# Side-chain changes in a minibinder against 3-hydroxyacyl-CoA dehydrogenase

The target is a 3-hydroxyacyl-CoA dehydrogenase from Microbacterium, or possibly one domain of it. Its site consists mostly of beta strands, with a helix and loops contributing, and mixes hydrophobic side chains with polar ones, including several arginines.

Target sequence: MPDAARRREIARHEQHTERFPSAFEKNPSSESPSPIEVFVGNMVRGVLEVVAGVRDPEQLARWMSEEVYRTLLTRTSLAARARSARRVQVYRVMHEIRSVRLSSPRDGAIEATVVVSGRMRTRAVALRLESIERRWRITALSLL

The binder is a helical miniprotein of 64 residues that initially has no reliably predicted position on the target.

Starting sequence: MSFAEWAEEYIKQPKLFRMGAFAALDDSGDPPTRRYLKKNLKDIKKVLRKIGDSALFEKIRGAL

The predicted pose of the binder on its target:
């Protein structure tokens, strides 16, 4: 997340898509958090940003099943309409990952629970990842 | 985004919802999490009852 943070950086072409699976290949050893935990955290932040109206949902589409992506688009549209009706401005959102817990219900599947702190709000997010064609995709999502 | 906007998805994924609810319960000592649980308690009850886990709901209510 380093520098990366601001420039489109290398980060753009390496961290957004292939990076997570490639990180396993190119940087297999990790102290903490693990590459899968990093991927999960990034996805949760991205989802919350999309719902908040500060990230283009297309940026996440390739890491989601079609059903999850459609649900995200629908919820994002509802949230955007609610903000417009209340004349609430869209602001940059900052989320801190407080914890990531993983379990593997079977080979090629991971279930994760993420507790995320925002400005005045903490949320618990649960998700299911499945390895499809050697890539991890979110196939189920629950935002509490 | 409101809890109610995700309600249909919660019911389709009962295991995931339980996982998230347990994580939030574990964090209920934190004031923002506690406020969120109180604010949405009615809707959480509805989902937990529909997926057959009223016991988890009572644990959450008891922690608040």
């Amino acid at each position: 997340m380093p520098d990366a943070a601001r420039r489109r950086e290398i980060a753009r072409h390496e961290q957004h898509t292939e990076r997570f699976p490639s990180a396993f290949e190119k940087n297999p050893s990790s102290e903490s958090p693990s590459p899968i935990e990093v991927f999960v955290g990034n996805m949760v932040r991205g989802v919350l940003e999309v719902v908040a109206g500060v990230r283009d949902p297309e940026q996440l589409a390739r890491w989601m099943s079609e059903e999850v992506y459609r649900t995200l688009l629908t919820r994002t549209s509802l949230a955007a309409r609610a903000r417009s009706a209340r004349r609430v401005q869209v602001y940059r959102v900052m989320h801190e990952i407080r914890s990531v817990r993983l379990s593997s219900p079977r080979d090629g599947a991971i279930e994760a629970t993420v507790v995320v702190s925002g400005r005045m709000r903490t949320r618990a997010v649960a998700l299911r990842l499945e390895s499809i064609e050697r890539r991890w995709r979110i196939t189920a999502l629950s935002l509490l | 985004m409101s809890f109610a906007e995700w309600a249909e998805e919660y019911i389709k994924q009962p295991k995931l919802f339980r996982m998230g609810a347990f994580a939030a319960l574990d964090d209920s000592g934190d004031p923002p999490t506690r406020r969120y649980l109180k604010k949405n308690l009615k809707d959480i009850k509805k989902v937990l009852r529909k997926i057959g886990d009223s016991a988890l709901f009572e644990k959450i209510r008891g922690a608040l």

All structures and binding outcomes here are computed, and none comes from an experiment.

## Candidate 1: Lys15Asn, Ala24Thr and Asp27Val

Together, Lys15Asn, Ala24Thr and Asp27Val score below the starting design. They remove two charges from binder helix 2 and add beta-branched residues, which generally suit helices poorly. Neither design can be placed with confidence, so contacts cannot explain the result.

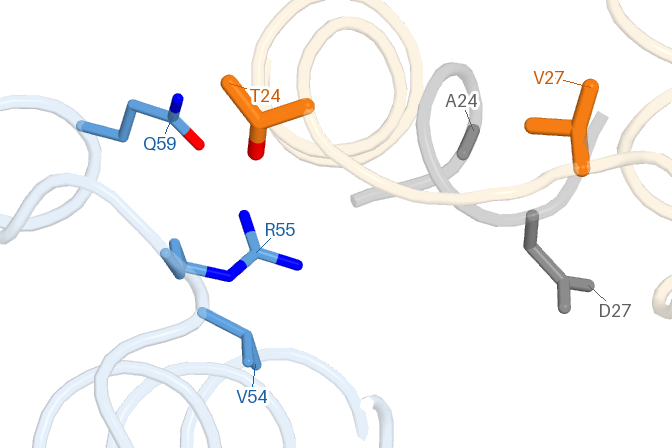
Ala24Thr and Asp27Val near target Val54, Arg55 and Gln59, with the old binder overlaid on the new pose (old side chains gray, new ones orange, target residues blue). Here and below, any dashes link polar atoms that lie close in one sampled model; the text counts only contacts that most of the models share.

## Candidate 2: Trp6Lys

Trp6Lys is computed to be highly favorable and is carried forward. The binder now takes a defined position, with Lys6 in helix 1 lying against target Arg75. That arginine and nearby target Arg121 and Arg123 share lysine's positive charge, so the gain may owe more to removing the bulky tryptophan than to adding lysine.

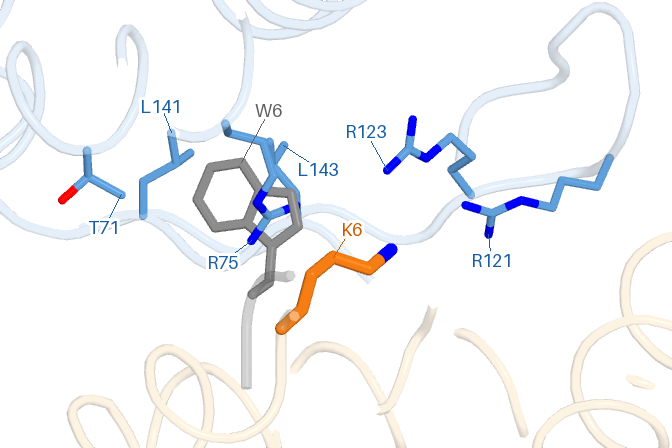
Trp6Lys with target Arg75, Arg121 and Arg123.

## Candidate 3: Phe17Arg

Phe17Arg is predicted to be severely damaging relative to the best design so far. Phe17, in helix 2, rests against target Leu144, whereas the arginine variant has no dependable placement. A charged group probably substitutes poorly for a ring that covers a hydrophobic side chain.

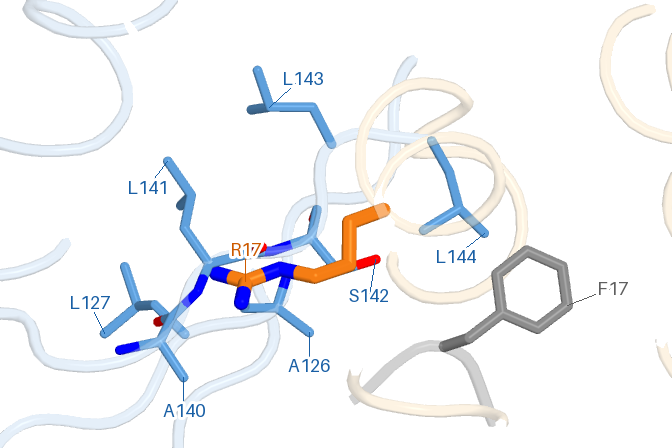
Phe17Arg overlaid on the earlier pose, near target Leu143 and Leu144.

## Candidate 4: Tyr10Val, Gln13Lys and Leu16Val

The combination of Tyr10Val, Gln13Lys and Leu16Val scores far below the best design so far. Beforehand, Tyr10 in helix 1 meets target Leu143 and Leu144, and loop residue Gln13 grazes target Ala140. Leu16 in helix 2 nestles among target Ala126, Leu127, Ala140, Leu141 and Ser142. Afterward, the binder's position is uncertain. The valines may be too short to cover these surfaces, though the three effects are not separated here.

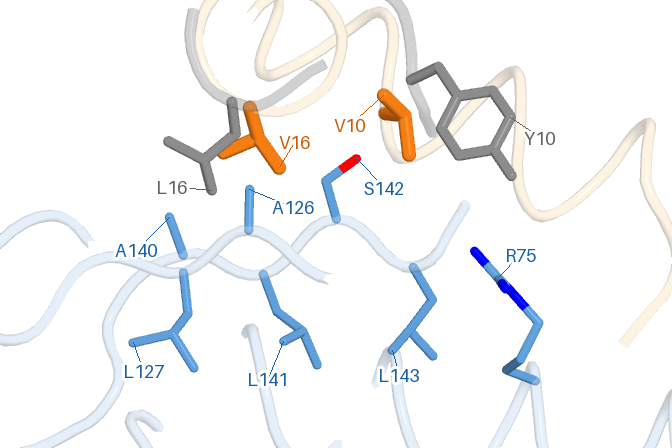
Leu16Val and Tyr10Val overlaid on the earlier pose, with target Ala126, Leu141 and Leu143.

## Candidate 5: Tyr10Val

Tyr10Val alone is predicted to be strongly deleterious. The tyrosine hydrogen-bonds to the backbone of target Leu143 and lies against both that residue and Leu144. With valine, no convincing complex emerges, probably because it has neither the ring's reach nor a hydroxyl.

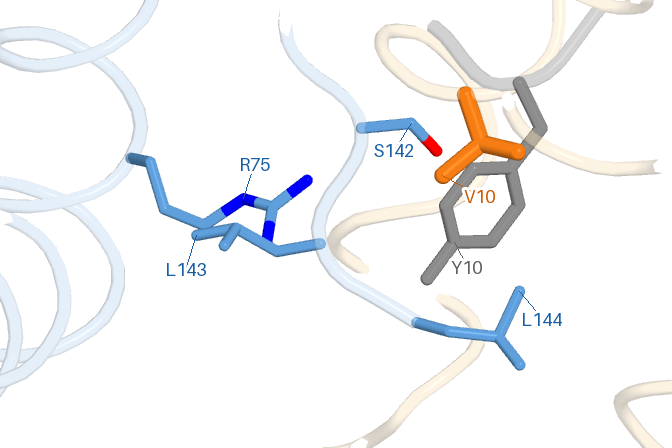
Tyr10Val with target Arg75, Leu143 and Leu144.

## Candidate 6: Ala24Leu and Pro32Lys

With Ala24Leu and Pro32Lys, the binder scores far above the best design so far, and both changes are kept. In helix 2, Ala24 hardly reaches target Ala124, while leucine contacts both Ala124 and Leu144. In helix 3, Pro32 skims target Arg121 and Thr122, while lysine leans on Arg121 and hydrogen-bonds to the backbone of target Gly118. Both longer side chains plausibly fill unused space, but neither can take the credit alone.

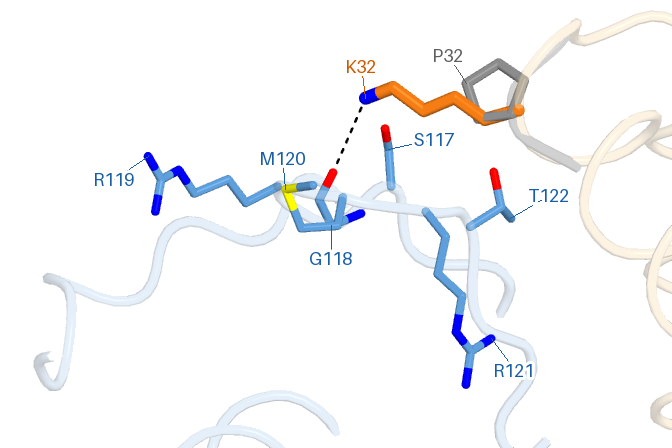
Pro32Lys with target Gly118, Arg121 and Thr122.

## Candidate 7: Lys6Arg, Leu16Asn and Ala21Met

Lys6Arg, Leu16Asn and Ala21Met are computed to be very unfavorable as a set. Arg6 stays against target Arg75, and Met21 in helix 2 makes fuller contact with target Leu144. Asn16 hydrogen-bonds to target Ser142 but keeps only Ala126 of leucine's packing partners. Binder Tyr10, Met19 and Leu24 also lose contacts, while Gln13, Asp27 and Lys32 gain some. A polar residue on the largely hydrophobic patch is a likely cause, though it is not tested alone.

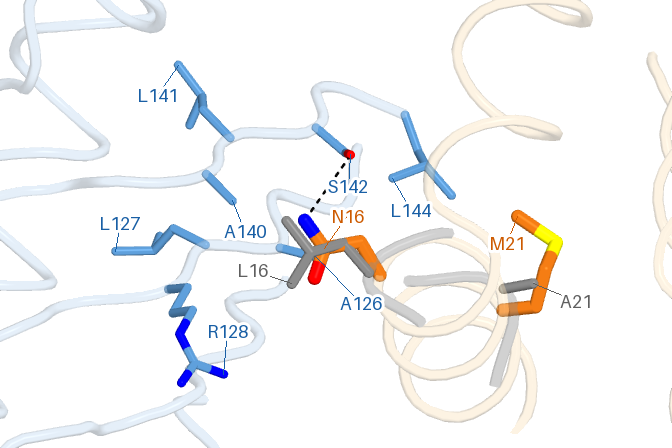
Leu16Asn and Ala21Met with target Ala126, Ser142 and Leu144.

## Candidate 8: Met19Tyr and Ala23Val

Met19Tyr and Ala23Val, both in helix 2, are predicted to be neutral and are not kept. Met19 lies against target Glu111 and Ala126; tyrosine hydrogen-bonds to Glu111 and trades Ala126 for Thr113. Val23 retains alanine's contact with target Thr113 and adds Val115. Contacts elsewhere are both gained and lost, so the effects may cancel.

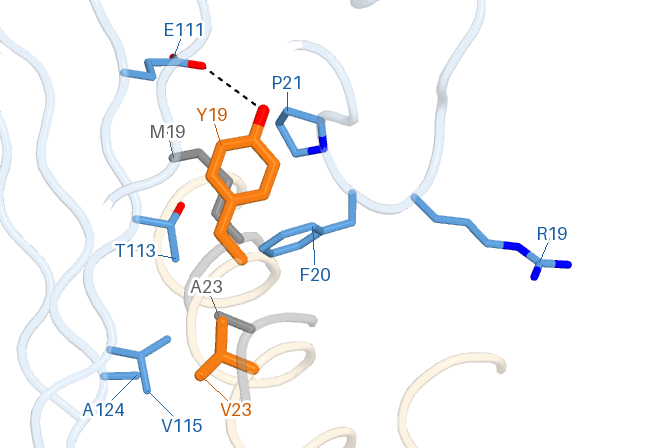
Met19Tyr and Ala23Val with target Glu111, Thr113 and Val115.

## Candidate 9: Lys6Trp, Tyr10Ser and Gly20Trp

Combining Lys6Trp, Tyr10Ser and Gly20Trp is predicted to be highly damaging. Both tryptophans reach target Leu144 and hydrogen-bond to the target backbone, whereas Gly20 in helix 2 only brushes the surface. However, Ser10 holds none of tyrosine's contacts, and binder Glu9 loses its salt bridge to target Arg75. The result fits the earlier penalties for having Trp6 or lacking Tyr10, leaving the effect of Trp20 unknown.

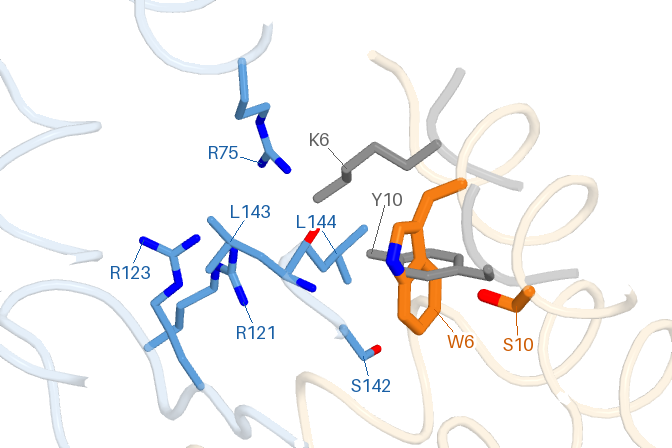
Lys6Trp and Tyr10Ser with target Arg75, Leu143 and Leu144.

## Candidate 10: Leu24Tyr

Leu24Tyr scores about level with the best design so far, so leucine stays. Tyrosine preserves the contacts with target Ala124 and Leu144, hydrogen-bonds to their backbones and extends to Thr122 and Arg123. The added bonds may only repay the cost of stripping water from polar groups.

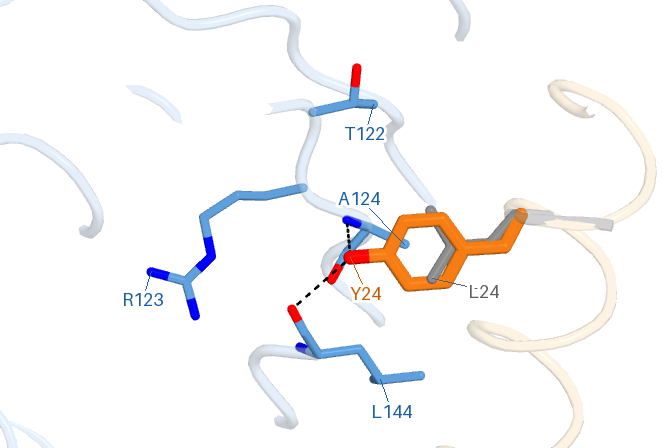
Leu24Tyr with target Thr122, Arg123, Ala124 and Leu144.

## Candidate 11: Asp26Met

Asp26Met is predicted to be tolerated, with no gain, and is set aside. Asp26 in helix 2 forms a salt bridge with target Arg101, which methionine merely grazes. The bridge seems to contribute little, as is common for charge pairs exposed to water.

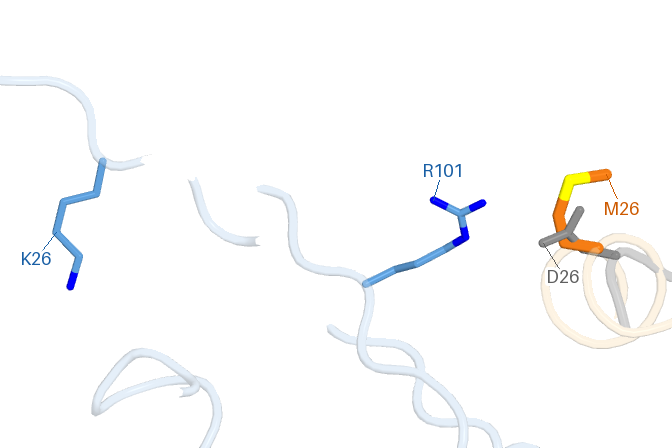
Asp26Met with target Lys26 and Arg101.

## Candidate 12: Lys6Ser

Lys6Ser is computed to be neutral, and lysine remains. Serine gives up the contact with target Arg75 and finds no lasting partner, while binder Phe3 reaches target Leu144 and binder Tyr36 hydrogen-bonds to target Arg121. This supports the inference that candidate 2 benefits mainly from losing tryptophan.

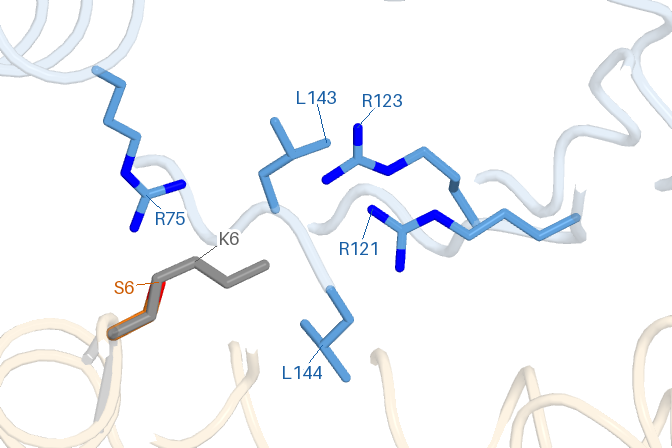
Lys6Ser with target Arg75, Arg121 and Arg123.

## Candidate 13: Lys6Asn, Ala21Met and Lys32Trp

Lys6Asn, Ala21Met and Lys32Trp are together predicted to be beneficial, and all are carried forward. Asn6 sits lightly by target Arg75, and Met21, like alanine, scarcely meets target Leu144. Trp32 exchanges lysine's contacts with target Gly118 and Arg121 for packing against Met120. Binder Gln13 gains a hydrogen bond to the backbone of target Leu141, while binder Leu24 and Tyr36 lose some packing. Less positive charge near the arginines and the new hydrophobic contact could both help, but no change is isolated.

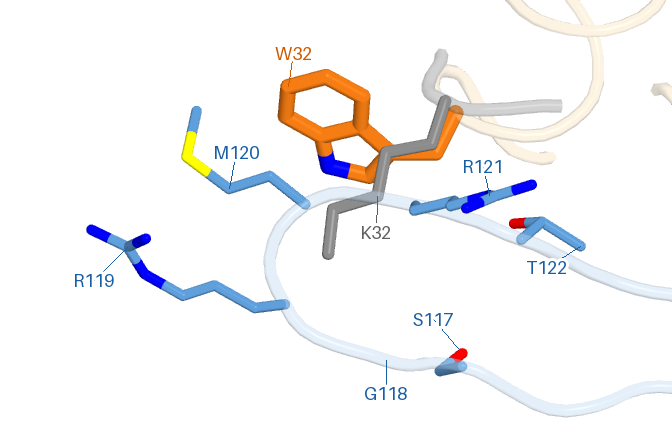
Lys32Trp with target Gly118, Met120 and Arg121.

## Candidate 14: Leu16Met and Met19Asn

Leu16Met with Met19Asn scores on a par with the best design so far and is not adopted. Met16 covers much of leucine's patch, including target Ala126, Leu127 and Ala140. Asn19 replaces packing against target Glu111, Ala112 and Ala126 with a hydrogen bond to Glu111. Set beside the valine and asparagine variants, this suggests that position 16 needs a sizable hydrophobic residue.

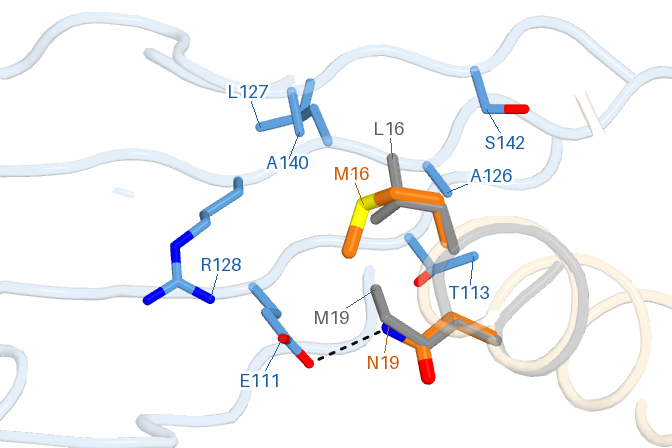
Leu16Met and Met19Asn with target Glu111, Ala126 and Ala140.

## Candidate 15: Met19Leu and Ala23Pro

The pair Met19Leu and Ala23Pro is predicted to be strongly deleterious. Met19 lies over target Glu111, Ala112 and Ala126, and Ala23 against target Thr113, but the variant cannot be positioned reliably. Proline is the likelier cause, since it breaks helical hydrogen bonding and position 19 accepts other replacements.

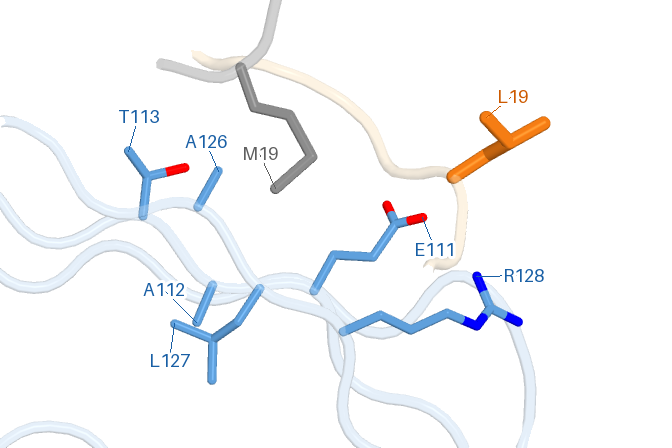
Met19Leu overlaid on the earlier pose, with target Glu111, Ala112 and Ala126.

## Candidate 16: Gln13Met

Gln13Met is predicted to be neutral, so glutamine is retained. Its hydrogen bond to the backbone of target Leu141 gives way to packing against Leu141 and Ser142. Either kind of contact appears to serve in this binder loop.

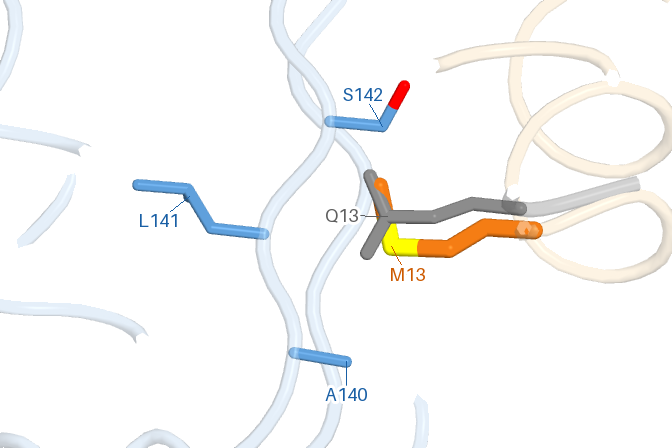
Gln13Met with target Ala140, Leu141 and Ser142.

## Candidate 17: Tyr36Phe

Tyr36Phe scores about the same as the best design so far and is not kept. Tyr36 in helix 3 rests on target Leu144 and hydrogen-bonds to its backbone, whereas phenylalanine makes only glancing contacts. Binder Met21 gains packing against that leucine, which may compensate.

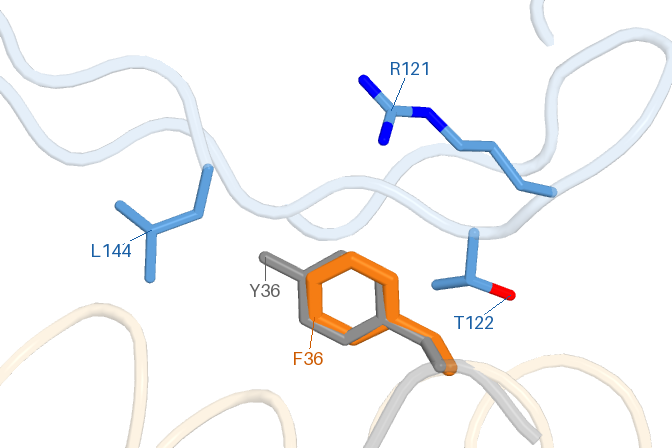
Tyr36Phe with target Arg121, Thr122 and Leu144.

## Candidate 18: Asn6Glu

Asn6Glu is predicted to be tolerated without advantage, and asparagine stays. Glutamate turns a faint contact with target Arg75 into a salt bridge. As at binder position 26, pairing charges seems to bring little net benefit.

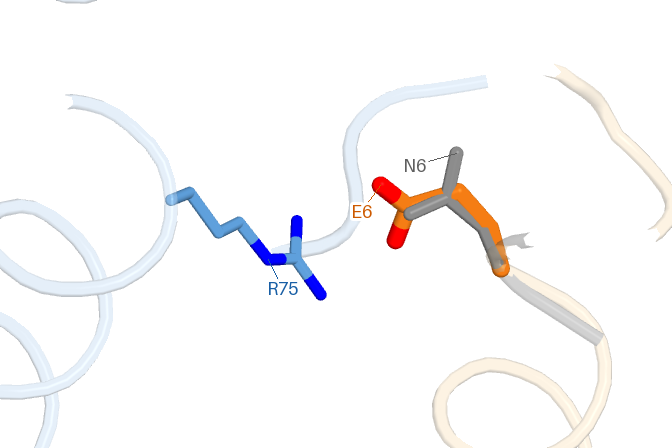
Asn6Glu with target Arg75.

## Candidate 19: Met1Gln, Gln13Leu and Trp32Lys

Met1Gln, Gln13Leu and Trp32Lys are computed to be neutral overall, and none is adopted. At the binder's N terminus, Gln1 hydrogen-bonds to target Arg75, where methionine has no stable partner. Leu13 loses the bond to target Leu141. Lys32 leaves target Met120 to lie against Arg121 and hydrogen-bond to Ser117 and the Gly118 backbone. Tryptophan therefore looks replaceable, at least alongside these other changes.

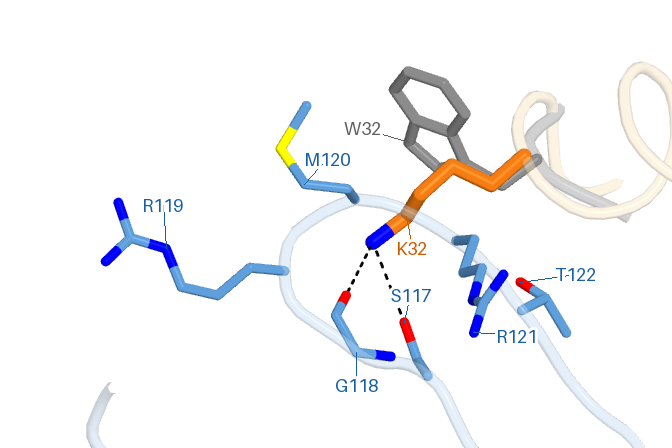
Trp32Lys with target Ser117, Gly118, Met120 and Arg121.

## The resulting design

The best design overall is candidate 13, which scores far above the start and has a confidently predicted interface. Its net changes are Trp6Asn, Ala21Met, Ala24Leu and Pro32Trp.

Final sequence: MSFAENAEEYIKQPKLFRMGMFALLDDSGDPWTRRYLKKNLKDIKKVLRKIGDSALFEKIRGAL

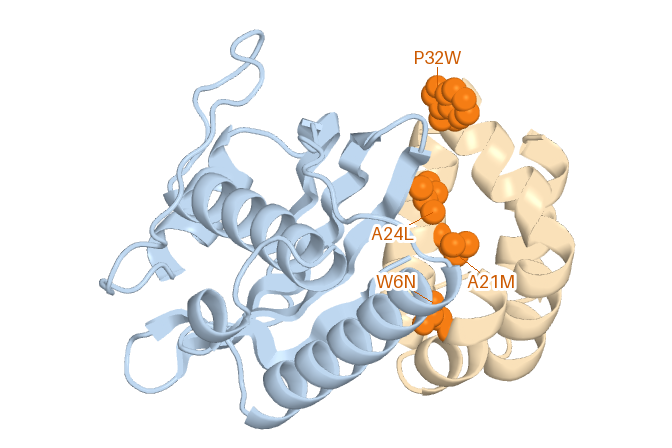
The final complex, with the target pale blue, the binder pale orange and side chains that differ from the start as orange spheres.

## What this target wants from a binder

The predictions favor hydrophobic coverage of the target's strands and Leu144. The clearest evidence is for binder Tyr10, against target Leu143 and Leu144, and binder Phe17, also against Leu144. Combined changes suggest leucine or methionine at binder position 16, over target Ala126, Leu127 and Ala140. They also support alanine or valine at 23 and a long side chain such as lysine or tryptophan at 32. Leucine and tyrosine serve about equally at 24.

Around this core, binder Lys15 pairs with target Glu111, and binder Asp27 and Asp30 with target Arg98, while binder Thr33 hydrogen-bonds to target Thr122. None of these is tested alone. Binder positions 13, 19, 26 and 36 allow some variation, and extra polar contacts do not reliably improve predicted binding.

The predictions argue against tryptophan at binder position 6, where several polar residues do well, and against a small residue at 10 or arginine at 17. Short or polar residues at 16 and proline within helix 2 are probably best avoided too.